# Interface mutations in a nanobody against ribonuclease VapC

The target is ribonuclease VapC from Thermaceae, or possibly one domain of it. The site is a largely helical surface, bordered by loops, where glutamates lie among hydrophobic side chains.

Target sequence: MIPPFLDTSALVKRYDPHEPGGSEVRALLEGAKAVLVSSLAIVEAVSAFRIKERQGVFTPEEVHLAVEALEAHAALQYRSVPPRPPVLREAKRLLLRHKLRAYDALHLATALVVARVGGLHPQELPFWTADEEQAKAAEAEGLAVRRV

Starting nanobody (VHH, 125 residues): EVQLLESGGGEVQPGGSLRLSCAASGFTFSSSPLSWYRQAPGKQREWVSTIFVGGSTKYAESVKGRFTISRDNAKNTLYLQMSSLRAEDTAVYYCAKGEGFAAGRYKNEKYYGYWGQGTLVTVKP

Modelled complex:
Amino acid sequence: MIPPFLDTSALVKRYDPHEPGGSEVRALLEGAKAVLVSSLAIVEAVSAFRIKERQGVFTPEEVHLAVEALEAHAALQYRSVPPRPPVLREAKRLLLRHKLRAYDALHLATALVVARVGGLHPQELPFWTADEEQAKAAEAEGLAVRRV
Amino acid sequence: EVQLLESGGGEVQPGGSLRLSCAASGFTFSSSPLSWYRQAPGKQREWVSTIFVGGSTKYAESVKGRFTISRDNAKNTLYLQMSSLRAEDTAVYYCAKGEGFAAGRYKNEKYYGYWGQGTLVTVKP
Repeated sequence: MIPPFLDTSALVKRYDPHEPGGSEVRALLEGAKAVLVSSLAIVEAVSAFRIKERQGVFTPEEVHLAVEALEAHAALQYRSVPPRPPVLREAKRLLLRHKLRAYDALHLATALVVARVGGLHPQELPFWTADEEQAKAAEAEGLAVRRV
Repeated sequence: EVQLLESGGGEVQPGGSLRLSCAASGFTFSSSPLSWYRQAPGKQREWVSTIFVGGSTKYAESVKGRFTISRDNAKNTLYLQMSSLRAEDTAVYYCAKGEGFAAGRYKNEKYYGYWGQGTLVTVKP
């Protein structure tokens, strides 16, 4: 079974039940033995929790609980991929072709490099995102896109 | 299918101790927050304690220092060690599986999708 790849916009939905699409993400992750993420996603998720704190949605204690859960899940289930040189090269190519922010391109680049190294056709790798521009770029690159 | 089965309830004298167990199956036990609730006769069900995925624990003020929540991931079992029991602790105790908490939702029973049938704890007068 090929692990799904989640960008940060999809991953964070696990940690806030008010997010649209959260039930789908939680069902995926409770059934999956492993999932693929960029190591950037872990950092970006912590930033997202702090933004919710500044907005009054999370208390400081709830941020700590969310980070604790994120780190426990990362240790048990998330296969974190760092942005090594092949990912950086691929991200630059993606930015020249698609309407993406730099870190969105890094997530997509990570998925494409992982598929290539693993000998997978891009359509074999499920790519989960809540961002429409990311979804369009991922589809154009041939990944099996799941919108949440 | 998620299944939760409580055991270990019974009658105890004031000041006594009991350990409740909740055997779990049908989900990845170590990846979910788990809680104990209780319901005394004629009262609304109330939150007792939560253990989070990362191991942090929280307790209702009425049980702090007397109750300890824990889990054994190898046995897929949640525990509640109760000591210094009082008459007001008499209730049916339920274990519950939570869904992806942050932001204070662990006390709100609507965010628990799965519940056990309960085990009765009676503290004699």

Numbering is sequential along each chain rather than by an antibody scheme. All structures and binding effects, however plausible, are computed rather than measured.

In the starting binder's CDR2, F52 and V53 rest against target L65, A69 and H73, S56 hydrogen-bonds to target E68, and K58 forms a salt bridge with target E61. CDR3 reaches target H18, E30, F58 and E62. Each trial mutates the current lead, initially this design, and is compared with it.

## Trial 1: S31→L + S32→Y

S31→L + S32→Y is likely a large improvement. Both CDR1 serines only graze the target. L31 lies against target H73, L76 and Q77 and hydrogen-bonds to H73 through its backbone, while Y32 covers target E30 and bonds to its backbone. Binder V53 shifts from target H73 to A72. The larger side chains plausibly fill space that serine leaves empty, though their contributions cannot be separated. Both are carried forward.

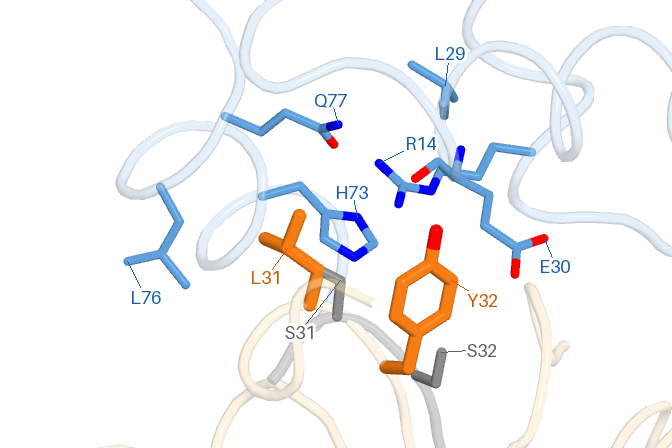
S31→L + S32→Y near target E30, H73, L76 and Q77, with old side chains gray, new ones orange and target residues blue. Each close-up shows one of several predicted models, with close polar atoms joined by dashes; the text goes by what most predictions agree on, which may be fewer bonds.

## Trial 2: F101→N + G104→I

Given F101→N + G104→I, the binder is expected to bind the target better. In CDR3, F101 only brushes target Y15, whereas N101 meets target P17 and R26 and pairs backbone to backbone with R14. I104 trades glycine's backbone hydrogen bond to target E62 for contact with P17, F58, E62, L65 and A66. A branched hydrocarbon seems well suited to this mostly nonpolar patch. Both mutations join the current lead.

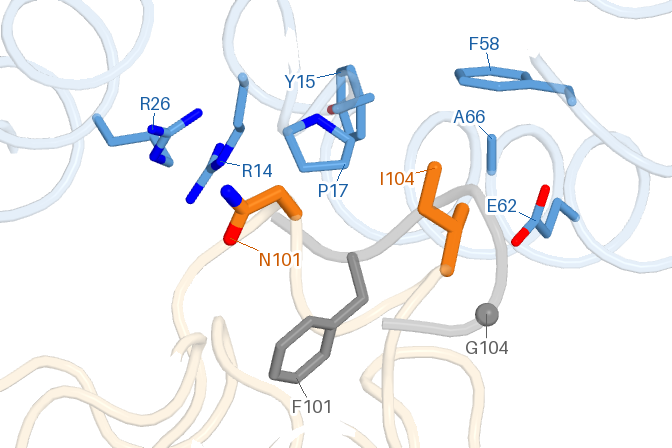
F101→N + G104→I with target R14, P17, R26, F58 and E62.

## Trial 3: N101→M + R105→Y

For binding to the target, N101→M + R105→Y is predicted to be harmful. M101 adds contact with target Y15 and D16 but lacks the backbone bond to R14. Further along CDR3, Y105 stays beside target P17 and E62 without arginine's salt bridge to E62 or hydrogen bond to H18. Binder I104 also leaves target P17 and F58 for Y15, suggesting that the pair unsettles the loop. Neither mutation is kept.

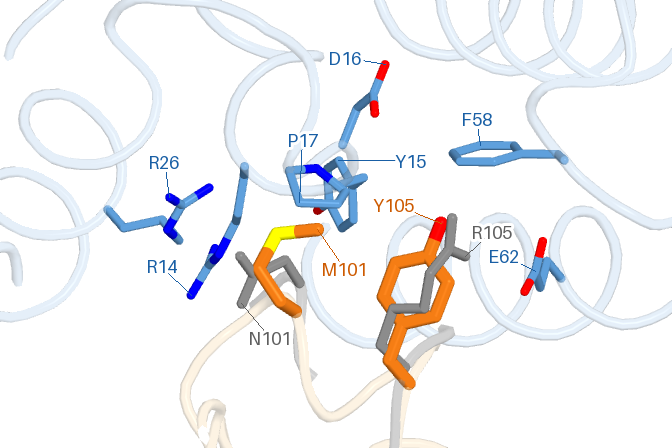
N101→M + R105→Y with target R14, Y15, P17, R26 and E62.

## Trial 4: L31→Y + I104→R

With L31→Y + I104→R, affinity for the target is predicted to decrease sharply. Y31 keeps the backbone bond to target H73 but no longer nestles against that residue. R104 forms salt bridges with target D16 and E62 and bonds to the V57 backbone, while giving up L65 and A66. The new charge pairs apparently cannot repay the lost nonpolar fit. The current lead stands.

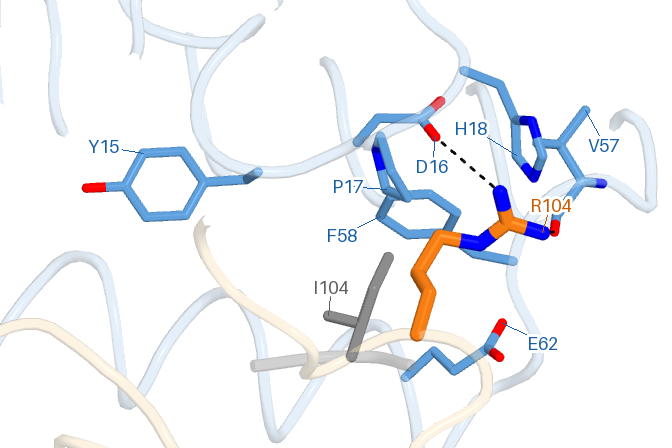
I104→R with target D16, P17, V57, F58 and E62.

## Trial 5: F52→Y + G55→R

Compared with the current lead, the binder carrying F52→Y + G55→R shows a loss of predicted affinity. In CDR2, Y52 rests on target L65 as phenylalanine does. R55 makes a backbone hydrogen bond to target E68, which glycine scarcely reaches. These contacts do not explain the loss, and the pair is dropped.

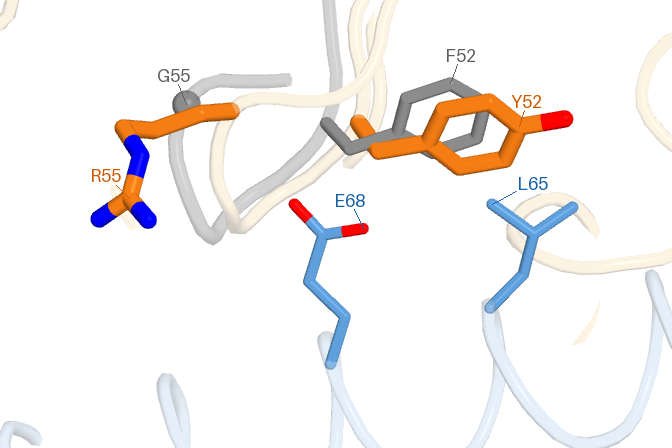
F52→Y + G55→R beside target L65 and E68.

## Trial 6: S30→V + E99→R

S30→V + E99→R is likely a wash. In CDR1, V30 turns a glancing approach to target L76 into real contact. In CDR3, R99 removes a negative charge close to target E30, yet hardly engages E30 or R26. Both changes look chemically favorable, but may be too peripheral to matter. Neither is adopted.

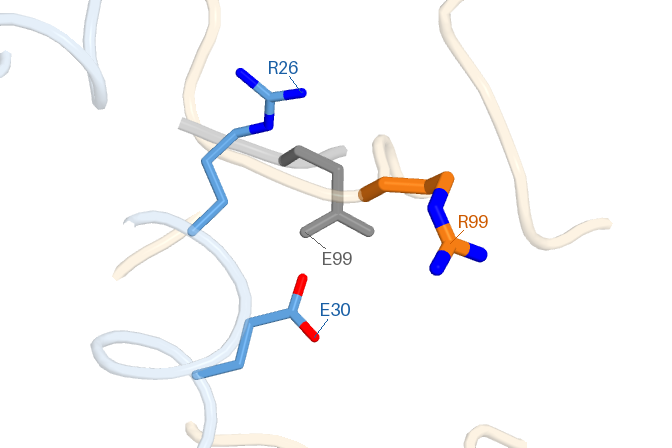
E99→R near target R26 and E30.

## Trial 7: I104→N + R105→H

If the binder is given I104→N + R105→H, it is expected to bind the target worse. N104 retains target F58 and E62 but loses P17, L65 and A66. H105 preserves the hydrogen bond to target H18 without the E62 salt bridge, and binder S56 loses its backbone bond to target E68. A polar amide at 104 may cover the nonpolar patch poorly, though this trial does not isolate it. The current lead is unchanged.

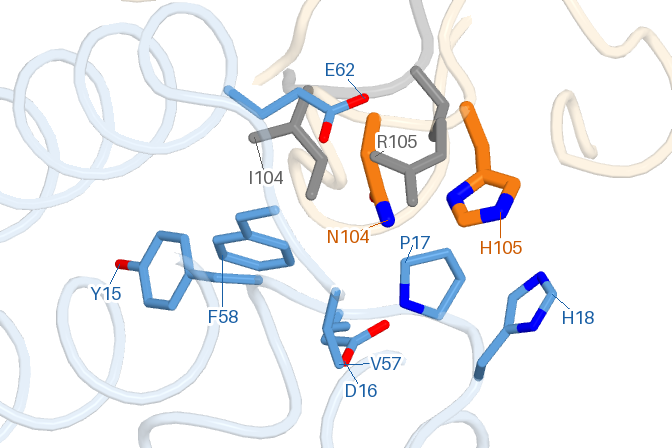
I104→N + R105→H with target P17, H18, F58 and E62.

## Trial 8: G55→H + E99→S

For binding, G55→H + E99→S is expected to be inconsequential. H55, like glycine, only skims target E68. S99 removes the like charge near target E30 but finds no lasting partner. Binder N101 exchanges its backbone bond to target R14 for a hydrogen bond to R26. As in trial 6, relieving the apparent repulsion brings no evident benefit, and the pair is set aside.

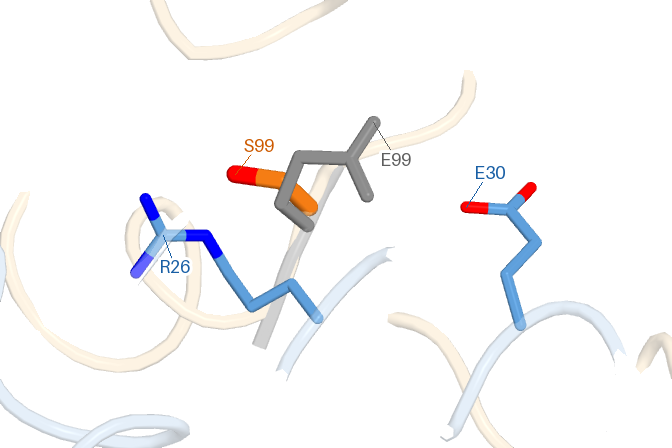
E99→S near target R26 and E30.

## Trial 9: V53→F + N101→Q

With V53→F + N101→Q, affinity is predicted to fall steeply. In CDR2, F53 spreads from target A72 onto A69 and H73. Q101 hydrogen-bonds to target R26 in place of the R14 backbone, and binder I104 loses target P17 and L65 while gaining Y15. A similar bond exchange is tolerated in trial 8, so the bulk at 53 or the displacement of I104 seems a likelier cause. Neither mutation is retained.

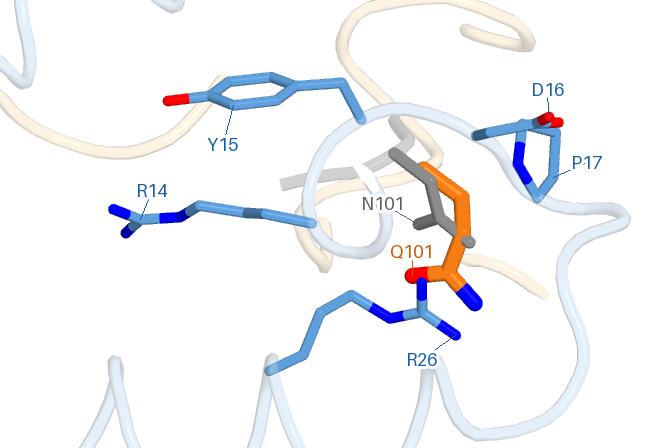
N101→Q with target R14, Y15, P17 and R26.

## Trial 10: N101→H + I104→S

Relative to the current lead, the binder carrying N101→H + I104→S shows lower computed affinity. H101 touches target Y15, P17 and R26 but lacks the backbone pairing with R14. Of isoleucine's target partners, S104 keeps only E62, and binder Y106 parts from target L65. Serine is probably too small and polar for this patch, though histidine may share the cost. The current lead remains.

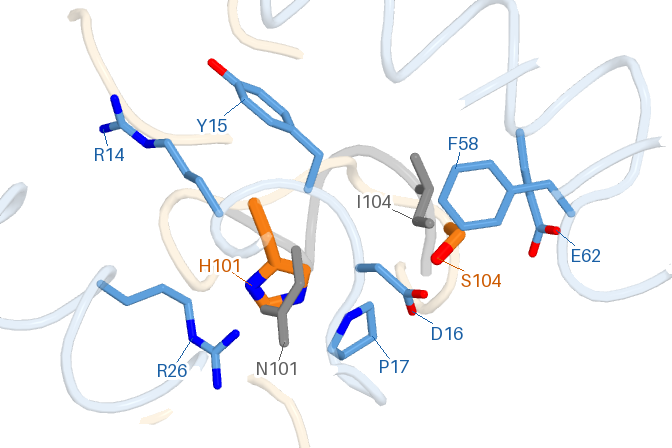
N101→H + I104→S with target R14, P17, R26, F58 and E62.

## Trial 11: Y106→I + Y111→W

Y106→I + Y111→W is likely a setback. In CDR3, Y106 leans on target L65, whereas I106 makes no sustained contact. W111 meets target P17 as tyrosine does, with no new partner for its larger ring. Binder N101 also loses target P17 and R26. Shorter reach at 106 or a shifted loop could account for the result, and both tyrosines stay.

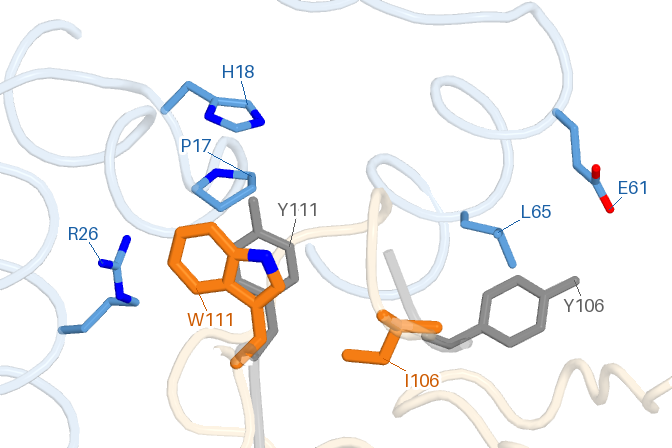
Y106→I + Y111→W with target P17, H18, E61 and L65.

## Trial 12: S30→R + R105→G

Given S30→R + R105→G, the binder is predicted to bind more tightly. R30 lies against target L76, which serine scarcely reaches. G105 gives up arginine's contacts with target P17 and H18 and its E62 salt bridge, instead bonding to E62 through the backbone. Binder K58 settles against target E61 and L65, while N101 moves from target P17 and R26 to Y15. Glycine may let the loop seat more comfortably, but either mutation could supply the gain. Both are carried forward.

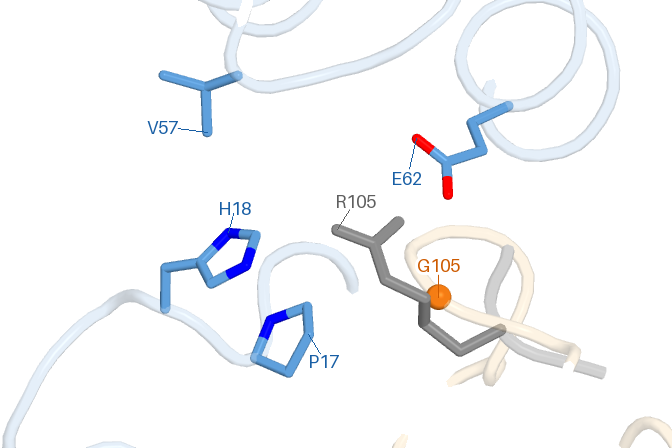
R105→G with target P17, H18, V57 and E62.

## Trial 13: I104→L + G105→Y

For binding to the target, I104→L + G105→Y is predicted to be very harmful. L104 keeps target F58 and E62 but loses P17. Y105 reaches target P17 and H18 at the expense of the backbone bond to E62. Binder K58, A103 and Y106 lose close packing with target L65, A66 and E61, respectively, suggesting that the binder sits less snugly along this helix. The pair is dropped.

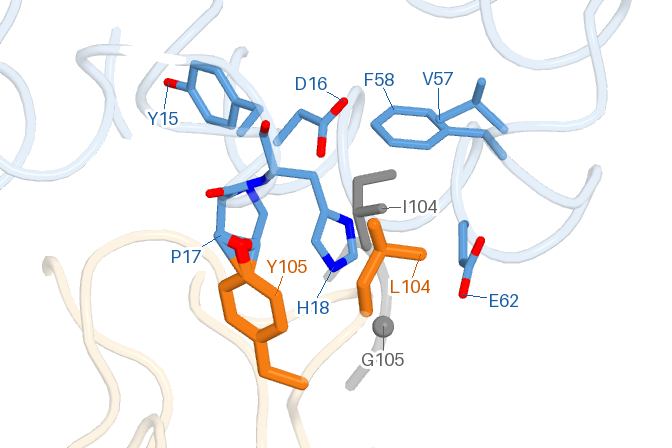
I104→L + G105→Y with target P17, H18, F58 and E62.

## Trial 14: L31→K + G100→Q

With L31→K + G100→Q, affinity is expected to decrease. K31 keeps the backbone bond to target H73 but trades leucine's fit against H73, L76 and Q77 for hydrogen bonds to the target backbone at L29, E30 and A32. In CDR3, Q100 engages target R14, R26 and L29, where glycine makes little contact. Binder T28 gains bonds to target E30, but Y32 slips off that residue's backbone and K97 loses its salt bridge to it. The added polar bonds may not offset the cost of shedding water and the lost contacts. Neither mutation is kept.

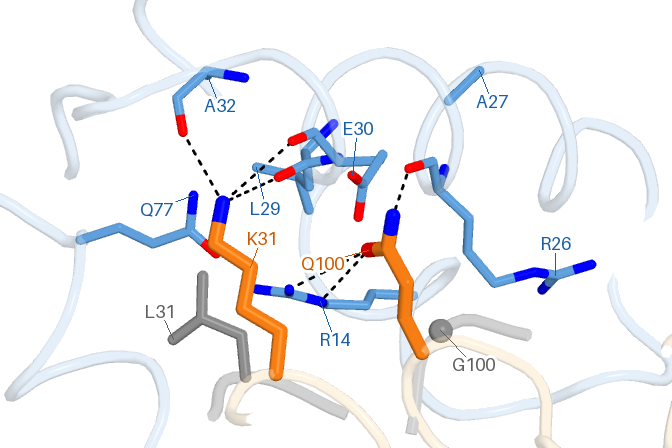
L31→K + G100→Q with target R14, R26, L29, E30 and A32.

## Trial 15: L31→Q + Y111→F

Compared with the current lead, the binder carrying L31→Q + Y111→F shows a loss of modelled affinity. Q31 retains target Q77 and the backbone bond to H73, but no longer lies against H73 or L76. F111 touches target P17 and H18 yet lacks a hydroxyl, and the hydrogen bond to H18 disappears. Either loss could matter, and the current lead stands.

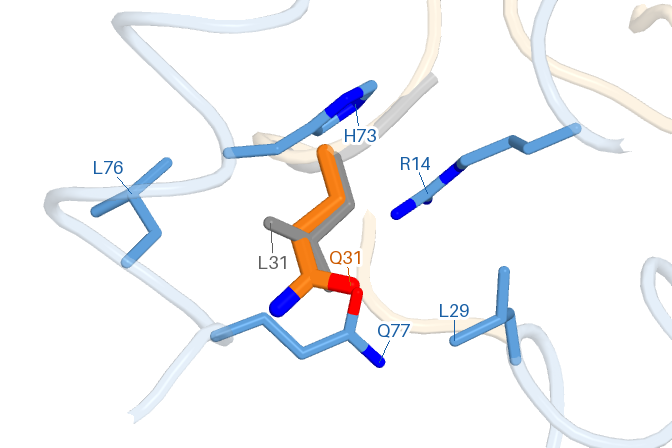
L31→Q with target H73, L76 and Q77.

## The final design and what the target favors

The best design overall is that of trial 12, predicted to bind far better than the start. It carries S30→R + S31→L + S32→Y + F101→N + G104→I + R105→G.

Final sequence: EVQLLESGGGEVQPGGSLRLSCAASGFTFRLYPLSWYRQAPGKQREWVSTIFVGGSTKYAESVKGRFTISRDNAKNTLYLQMSSLRAEDTAVYYCAKGEGNAAIGYKNEKYYGYWGQGTLVTVKP

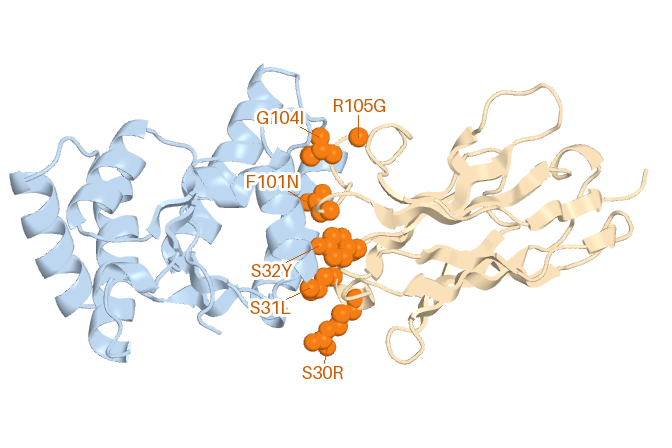
The final complex, with the target pale blue, the binder pale orange and side chains that differ from the start as orange spheres.

The predictions favor a binder that covers two largely nonpolar patches. In CDR1, leucine at 31 fits target H73, L76 and Q77, flanked by a long side chain at 30 and a tyrosine at 32 over target E30. In CDR3, isoleucine at 104 fits target P17 and F58, with a compact asparagine at 101 and glycine at 105 allowing backbone hydrogen bonds to target R14 and E62. Binder F52 and Y106 add aromatic contact with target L65, and Y111 meets target P17 and H18. Salt bridges join binder K58, K97 and E99 to target E61, E30 and R26, respectively, although position 99 appears tolerant of change.

Because every mutation is tested in a pair, preferences at single positions remain inferences. The predictions disfavor polar or aromatic replacements for binder L31, larger residues at 101, aromatics at 53 or 105, and replacing I104, even with leucine. They also favor leaving F52, Y106 and Y111 in place, and do not reward extra hydrogen bonds or salt bridges gained at the expense of nonpolar fit.